# Design review: a minibinder against a Bacillales cupin domain protein

The target is an (S)-ureidoglycine aminohydrolase cupin domain-containing protein from Bacillales, and the sequence used may represent one domain of it.

Target sequence: MSEKTVTKTEKYNYLSQKPGVQLIKAGTYAKKELNGLLGIPALKSQIIDVPICSKDNALSLGYFSMQPSEDFEFTYTYLEVKVILSGKIVVRDDHGVKYVAEVGDVLIFTPETTVIFDKESDGEAIYTGHRLPEPSFM

Starting design, a 76-residue minibinder: SEAELRRREMEEQFREKEGTKQDFLALMEEARQMHEDGELTEEELEEFLRMIENMLRQMQRNFARRFDLDYEEMFG

The two are predicted to dock like this:
Amino acid sequence: MSEKTVTKTEKYNYLSQKPGVQLIKAGTYAKKELNGLLGIPALKSQIIDVPICSKDNALSLGYFSMQPSEDFEFTYTYLEVKVILSGKIVVRDDHGVKYVAEVGDVLIFTPETTVIFDKESDGEAIYTGHRLPEPSFM
Amino acid sequence: SEAELRRREMEEQFREKEGTKQDFLALMEEARQMHEDGELTEEELEEFLRMIENMLRQMQRNFARRFDLDYEEMFG
């Protein structure tokens, strides 16, 4: 039997610390604009990032949305799965291949992968990432 | 001219990015303080610092890409 060391960080309320079932109602968390964080004032993209688990199986869950505006580049240093909930999310990989993900489609990003989120993206996705909570999203 | 307007835009946004860079540095200091206060383990601190640095790098790469600058020359 292994015993996990629990992080007592007041700033991050990890949901896995509560036993049982938890329901996150839509609208519980406020969206954060990515334009300032990425330095692209005209970018219309938002994120909600929720810490789930902090230890050996670090996990975050979130929502991503984007409206036609500007391209942005992002380099993943962790595994992420994105499921499209509405509209489309369009990405280009570092080989120039374009992926148009529509409702129900799944995008998977692996560590050390750089992509460009295409400015024609107009949609919403739910994602989960194998990582600790991103401090910049909080 | 169009080139002059674009250069002026770049200079204004570079100023804004310096402010954003300071916000990232403040997050790093906050993480270090949390570690000193016993709120983060050593391993968690190292990961938070890496994540914050990576996000700062994302901002810098997007700036360089947007204005067609050489990232390594500008930020390396």
């Amino acid at each position: 039997m292994s015993e996990k060391t629990v992080t007592k960080t007041e700033k991050y309320n990890y949901l896995s610390q509560k036993p049982g079932v938890q329901l996150i109602k839509a609208g519980t968390y406020a969206k954060k604009e990515l334009n300032g964080l990425l330095g692209i004032p005209a970018l219309k993209s938002q994120i909600i990032d929720v810490p789930i688990c902090s230890k050996d199986n670090a996990l975050s869950l979130g929502y991503f949305s984007m409206q036609p505006s500007e391209d942005f580049e992002f380099t993943y240093t962790y595994l992420e799965v994105k499921v499209i909930l509405s509209g489309k999310i369009v990405v280009r990989d570092d080989h120039g291949v374009k992926y148009v993900a529509e409702v129900g489609d799944v995008l998977i990003f692996t560590p050390e992968t750089t992509v460009i989120f295409d400015k024609e993206s107009d949609g919403e996705a739910i994602y989960t990432g194998h990582r600790l909570p991103e401090p910049s999203f909080m | 001219s169009e080139a002059e307007l674009r250069r002026r835009e770049m200079e204004e946004q570079f100023r804004e990015k310096e402010g954003t860079k300071q916000d990232f540095l403040a997050l790093m200091e906050e993480a270090r303080q949390m570690h000193e206060d016993g709120e983060l383990t050593e391993e968690e601190l190292e990961e938070f610092l890496r994540m914050i640095e990576n996000m700062l790098r994302q901002m810098q790469r997007n700036f360089a890409r947007r204005f067609d600058l050489d990232y390594e020359e500008m930020f390396g």

Every structure and every effect on binding described here is computed, not measured.

The binder meets the target with two helices. On helix 1, Gln13 touches target Pro41, Phe24 rests on target Leu37, Leu27 lies against target Pro135 and Ser136, and Met34 reaches target Lys11.

On helix 2, Glu47, Phe48, Met51, Ile52 and Met55 line the target segment from Leu132 to Phe137, where a loop becomes a helix. Further along, Met59 meets target Leu38, while Gln58 and Asn62 hydrogen-bond to the backbone of a target strand at Thr75 and Glu73. Binder Arg61 and Arg65 form salt bridges with target Glu73 and Asp71, respectively.

Each variant makes one change to the template, meaning the best design so far, and is compared with it.

## Helix 2 along the target's helices and loops

Met59Leu changes the binder residue lying against Leu38 in a target helix. Predicted affinity increases greatly, and this variant becomes the template. Leucine keeps the same partner, while binder Asn54 gains a hydrogen bond to the backbone of target Thr75 and several other contacts shift. A branched, less flexible side chain may fit this hydrophobic spot at a lower cost in motion and seat the helix better.

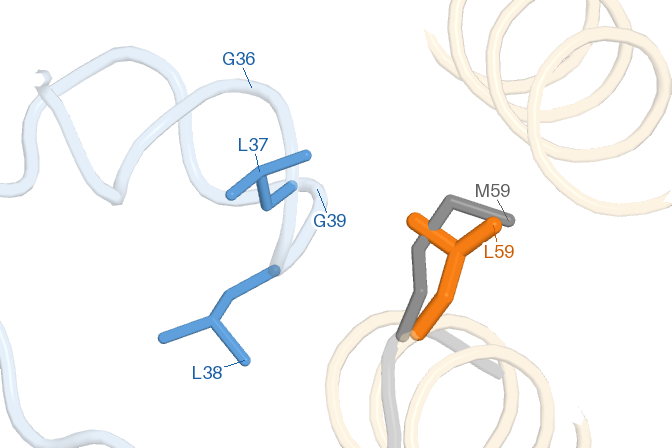
Met59Leu beside target Leu37 and Leu38, with the old side chain in gray, the new one in orange and target residues in blue. Throughout, dashed lines are the polar contacts of just the one model drawn; only those that persist from model to model count as bonds in the text.

Binder Met51 lies across target Arg131, Leu132 and Glu134, and Met51Tyr puts an aromatic ring there. The variant is predicted to bind far worse and is set aside. Tyrosine reaches target Tyr78 and Phe137 but leaves Leu132. Binder Phe24 and Leu27 also lose target Ser136, and binder Ile52 loses target Pro135, which suggests that the rigid ring pries the neighboring surfaces apart.

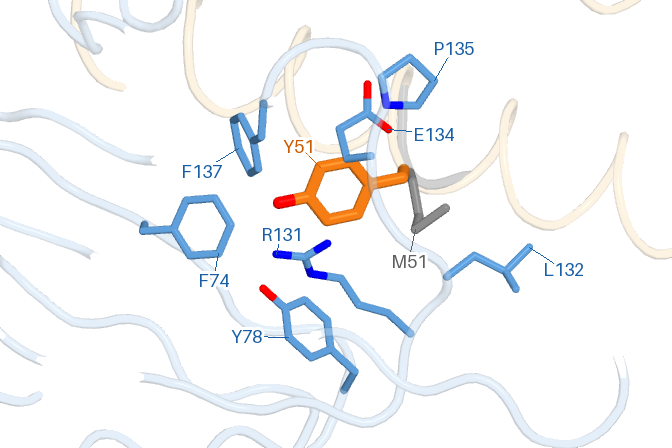
Met51Tyr among target Tyr78, Arg131, Leu132, Glu134 and Phe137.

Phe48Val shrinks a binder side chain that spans target Tyr12, Leu132 and Pro135. Predicted affinity is about the same, so the template keeps phenylalanine. Valine retains only the Pro135 contact. A small hydrophobic group against the proline seems to be enough here, with the ring's longer reach adding little.

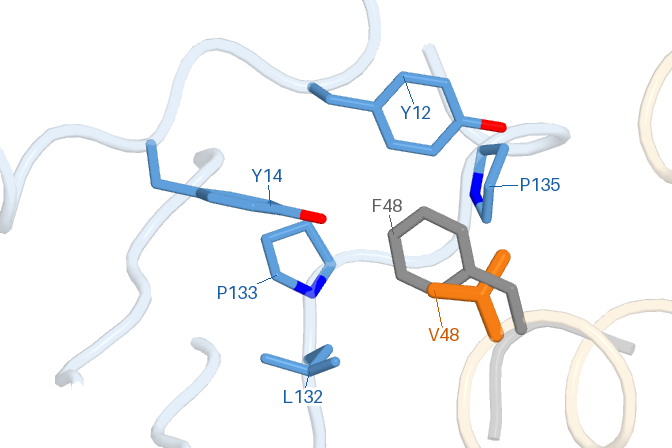
Phe48Val with target Tyr12, Leu132 and Pro135.

## The target strand and nearby loop

Gln58Thr shortens a binder residue that touches target Phe74 and hydrogen-bonds to both the backbone and side chain of target Thr75. The change is predicted to leave binding much as it is, and it is not kept. Threonine stays against Phe74 without those hydrogen bonds, and binder Arg61 loses its salt bridge to target Glu73. These polar links may bring little net benefit, since water competes for the same groups.

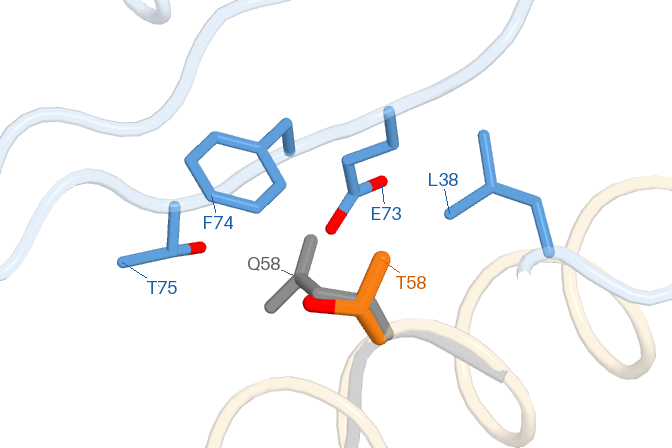
Gln58Thr next to target Glu73, Phe74 and Thr75.

Binder Arg66 only grazes target Ile40 and Pro41, and Arg66Met removes its charge. The predicted stability of the complex holds steady, and arginine stays. Methionine merely brushes target Gly39 and Pro41, so the position probably lies too far from this loop for either side chain to matter.

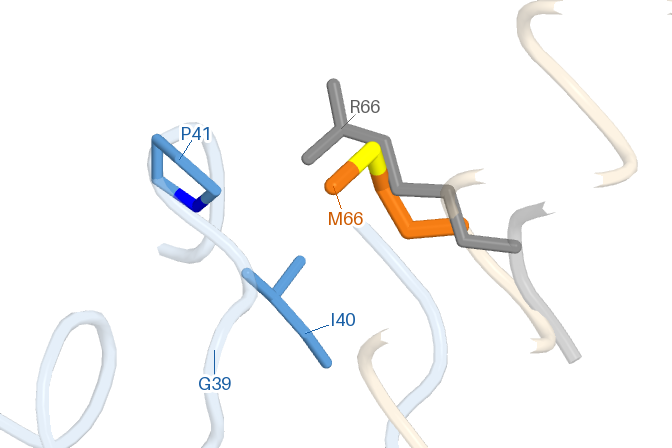
Arg66Met near target Gly39, Ile40 and Pro41.

Gln58Ser puts a still smaller residue in place of the binder glutamine on target Phe74 and Thr75. This variant is predicted to bind about as well as the template, which is retained. Serine hardly reaches the strand, while binder Asn62 picks up target Phe72 and binder Arg66 hydrogen-bonds to the backbone of target Gly39. Either these contacts compensate or the glutamine contributes little to begin with.

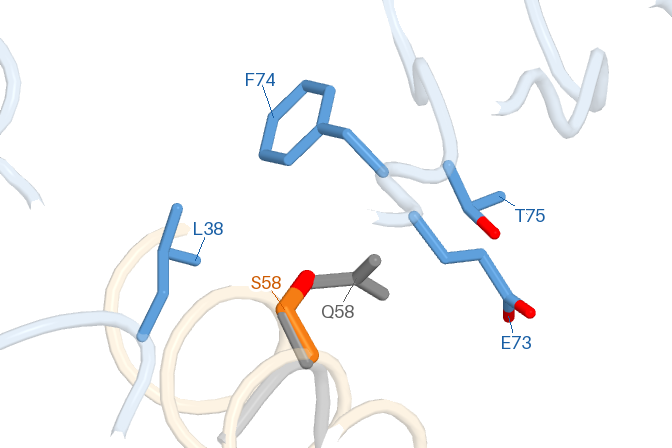
Gln58Ser with target Leu38, Glu73, Phe74 and Thr75.

## The loops at target Leu132 and Gly39

Glu44Leu replaces a binder glutamate resting against target Leu132 with a hydrophobic residue. The change is predicted to destabilize the complex severely and is dropped. Leucine still touches Leu132. Elsewhere, binder Met34 loses target Tyr12, and contacts along the target strand are both gained and lost, none of which explains so large an effect. The negative charge may matter, perhaps through attraction to nearby target lysines.

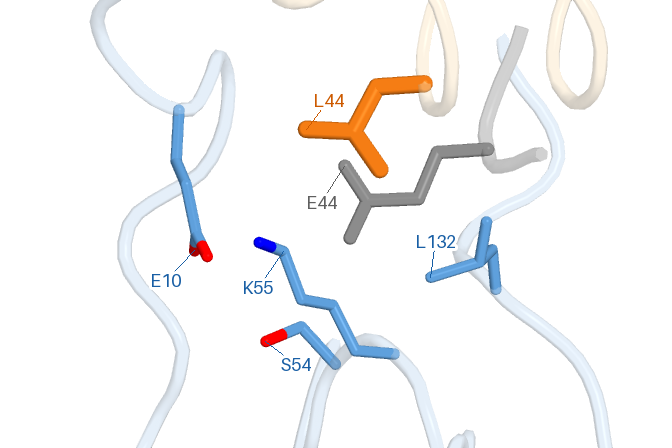
Glu44Leu with target Glu10, Ser54, Lys55 and Leu132.

Lys17Asn alters a residue on binder helix 1 that has no lasting contact with the target. It is predicted to boost binding and joins Met59Leu in the template. Asparagine only skims target Gly39, but binder Gln13 now hydrogen-bonds to that glycine's backbone, and binder Phe48 reaches target Pro133. The benefit may be indirect, with a shorter, neutral side chain letting helix 1 settle against the loop.

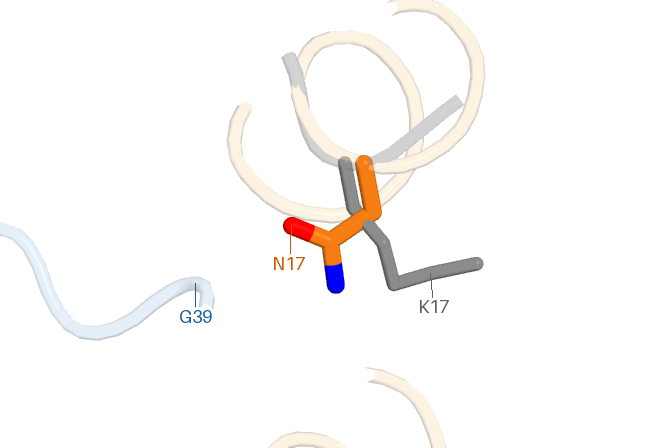
Lys17Asn beside target Gly39.

## The Pro135 patch and the strand

Binder Ile52 sits against target Pro135, and Ile52Leu moves its branch point without changing its size. Predicted affinity is essentially unchanged, and isoleucine remains. Leucine makes the same contact, suggesting that either aliphatic shape suits the proline ring.

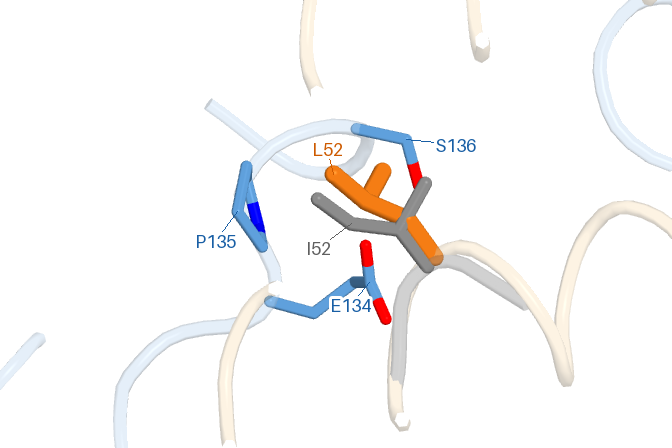
Ile52Leu with target Glu134, Pro135 and Ser136.

In the current template, binder Gln58 touches target Phe74 and Thr75 and hydrogen-bonds to the latter's backbone. Gln58Asn shortens it by one carbon, with no appreciable effect on predicted binding, and is not adopted. Asparagine preserves the Phe74 contact and the backbone bond, although the salt bridge from binder Arg61 disappears. Threonine and serine fare similarly without that backbone bond, so it appears dispensable.

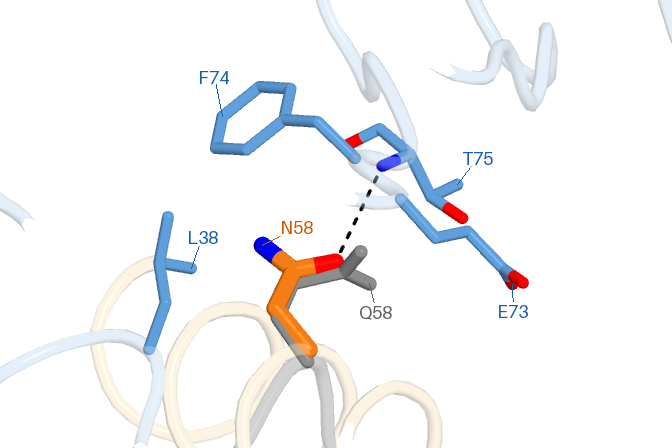
Gln58Asn alongside target Glu73, Phe74 and Thr75.

Leu27His brings a polar ring to the binder position covering target Pro135 and Ser136. The complex is predicted to be about as stable as before, and the template keeps leucine. Histidine holds both partners, and binder Gln58 adds hydrogen bonds to the target strand. The site seems to accept some polarity as long as it stays covered.

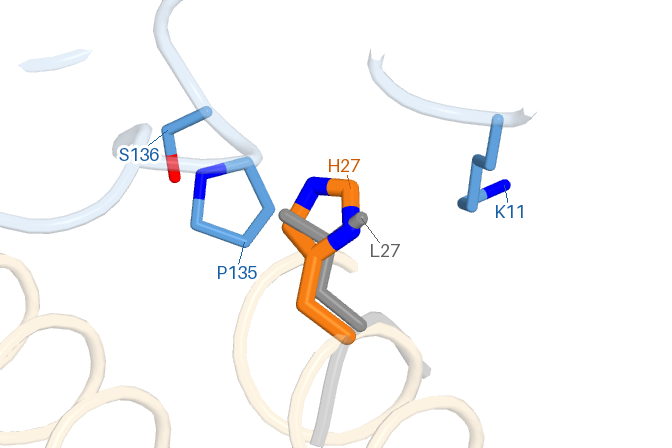
Leu27His with target Lys11, Pro135 and Ser136.

Arg61His replaces the binder arginine that forms a salt bridge with target Glu73. Predicted affinity stays level, and the change is not carried forward. Histidine, shorter and mostly uncharged, still touches the glutamate but makes no salt bridge. This agrees with Gln58Thr and Gln58Asn, where the same bridge vanishes at no evident cost.

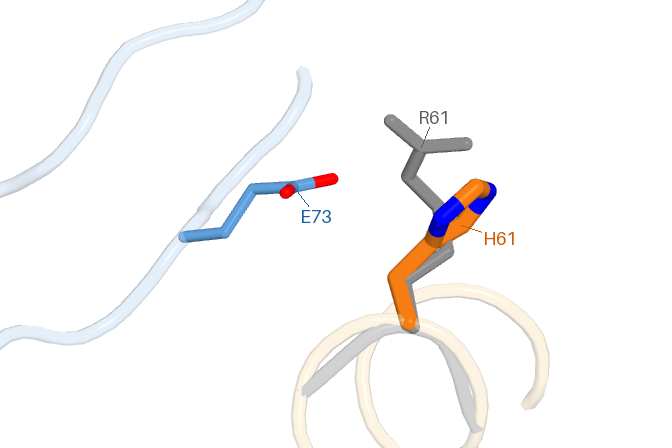
Arg61His opposite target Glu73.

## Around target Leu37 and Glu134

Binder Met55 nestles against target Glu134 and Phe137, and Met55Trp makes it much bulkier. The change is predicted to diminish binding, so methionine stays. Tryptophan reaches target Leu34, Leu37, Leu38 and Phe74 and hydrogen-bonds to Glu134, but gives up Phe137. Meanwhile, binder Phe24, Leu27 and Glu47 lose interactions with target Ser136, Pro135 and Leu132, respectively. As at position 51, a large ring probably gains its contacts at its neighbors' expense.

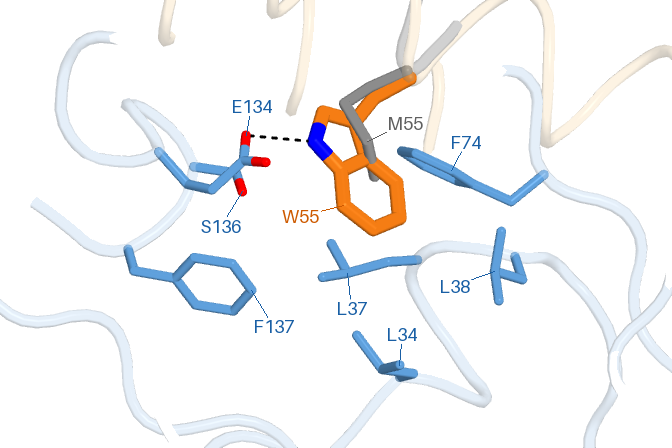
Met55Trp among target Leu34, Leu37, Leu38, Phe74, Glu134 and Phe137.

Phe24Tyr adds a hydroxyl to the binder ring lying on target Leu37 and Ser136. The variant is predicted to bind about equally well, leaving the template as it is. Tyrosine keeps both contacts and hydrogen-bonds to the Leu37 backbone. That bond may only repay the cost of taking the hydroxyl out of water.

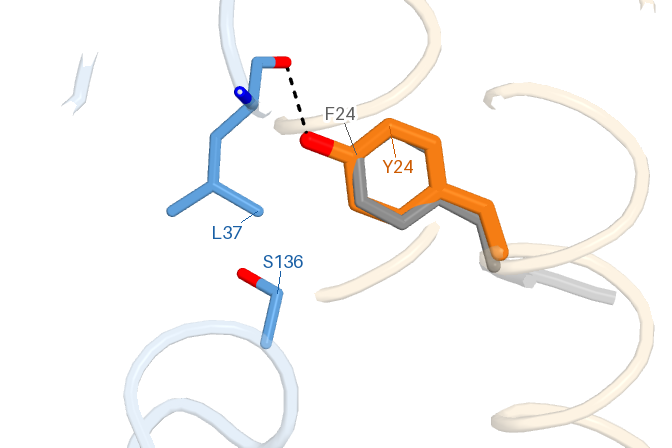
Phe24Tyr against target Leu37 and Ser136.

Binder Glu47 touches target Leu132 and hydrogen-bonds to its backbone. With Glu47Ile, predicted affinity scarcely moves, and glutamate is retained. Isoleucine keeps the contact without the bond, so covering Leu132 may be all this position needs to do. Glu44 touches the same target residue yet responds very differently to a hydrophobic replacement.

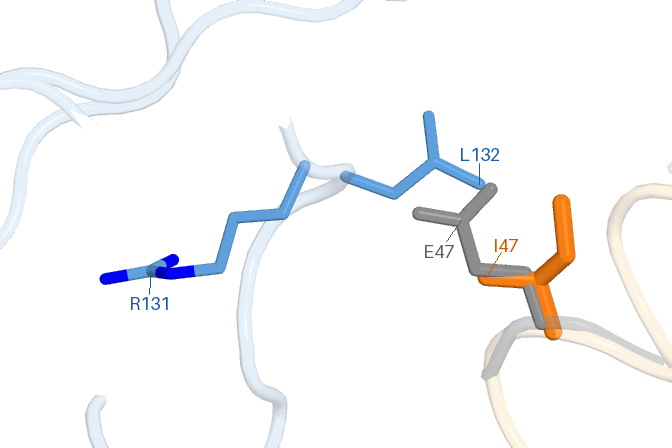
Glu47Ile beside target Arg131 and Leu132.

Phe24Glu exchanges the binder ring on target Leu37 and Ser136 for an acidic side chain. Predicted affinity decreases, and the change is rejected. Glutamate hydrogen-bonds to Ser136 but no longer covers Leu37. Since tyrosine keeps that contact and is tolerated, the likely cause is the loss of hydrophobic cover over the leucine.

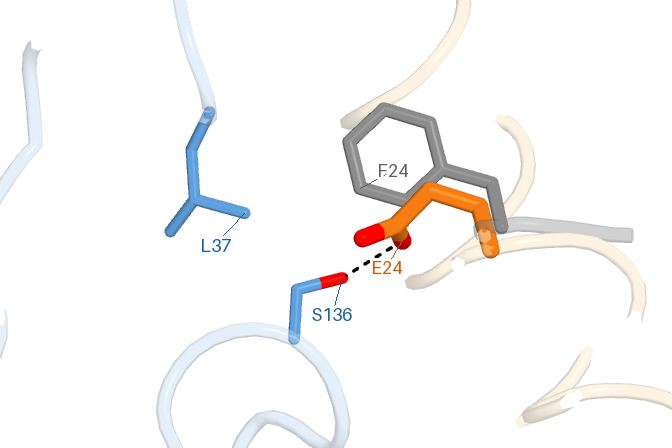
Phe24Glu with target Leu37 and Ser136.

Ile52Phe enlarges the binder residue that meets target Pro135. It is predicted to destabilize the complex and is not kept. The ring touches target Glu134 as well as Pro135, but binder Phe48 loses target Pro133 and binder Met51 loses target Arg131. Given that leucine is tolerated, crowding by the larger ring is a plausible explanation.

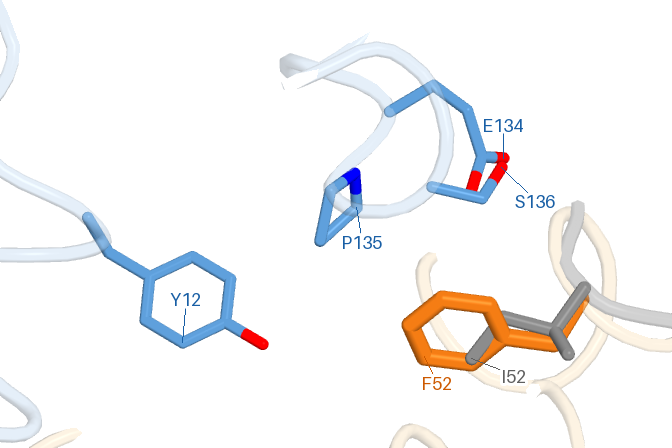
Ile52Phe near target Tyr12, Glu134, Pro135 and Ser136.

## The strand at target Thr75

Asn54Lys lengthens and charges a binder residue that touches target Thr77 and hydrogen-bonds to the backbone of target Thr75. Predicted binding is comparable, and asparagine stays. Lysine keeps the backbone bond but leaves Thr77, while binder Gln58 shifts toward target Leu38 and Glu73. The strand appears to accommodate several polar arrangements of similar worth.

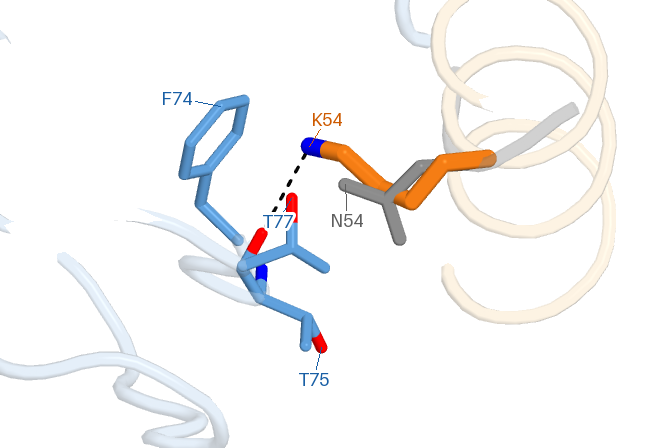
Asn54Lys with target Phe74, Thr75 and Thr77.

## The whole interface

The best design of the series carries Met59Leu and Lys17Asn. It is predicted to bind far better than the starting design, and its interface is modelled with confidence.

Final sequence: SEAELRRREMEEQFRENEGTKQDFLALMEEARQMHEDGELTEEELEEFLRMIENMLRQLQRNFARRFDLDYEEMFG

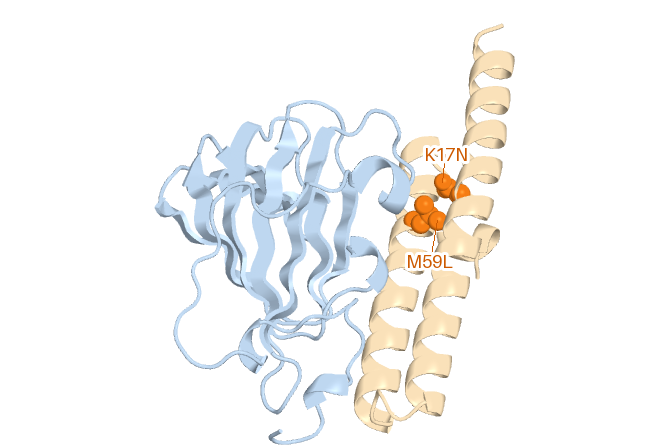
The final complex, with the target in pale blue, the binder in pale orange and the side chains from Lys17Asn and Met59Leu as orange spheres.

The predictions favor a binder that fits closely over two target patches, Leu37 to Leu38 and Leu132 to Phe137. On the first, they prefer leucine to methionine at binder position 59, and an aromatic ring to glutamate at 24. On the second, they favor flexible methionines at 51 and 55 and isoleucine or leucine at 52. They also favor glutamate over leucine at 44 and asparagine over lysine at 17, although direct contacts explain neither preference.

Binder positions 27, 47, 48 and 66 tolerate the replacements tried, as do 54, 58 and 61 along the target strand, where individual hydrogen bonds and the Arg61 salt bridge seem to matter little. The changes to avoid, according to the predictions, are a hydrophobic replacement like leucine at 44, an acid at 24, and large aromatic rings at 51, 52 or 55. Such rings touch more of the target themselves, but their neighbors lose contacts and predicted affinity decreases.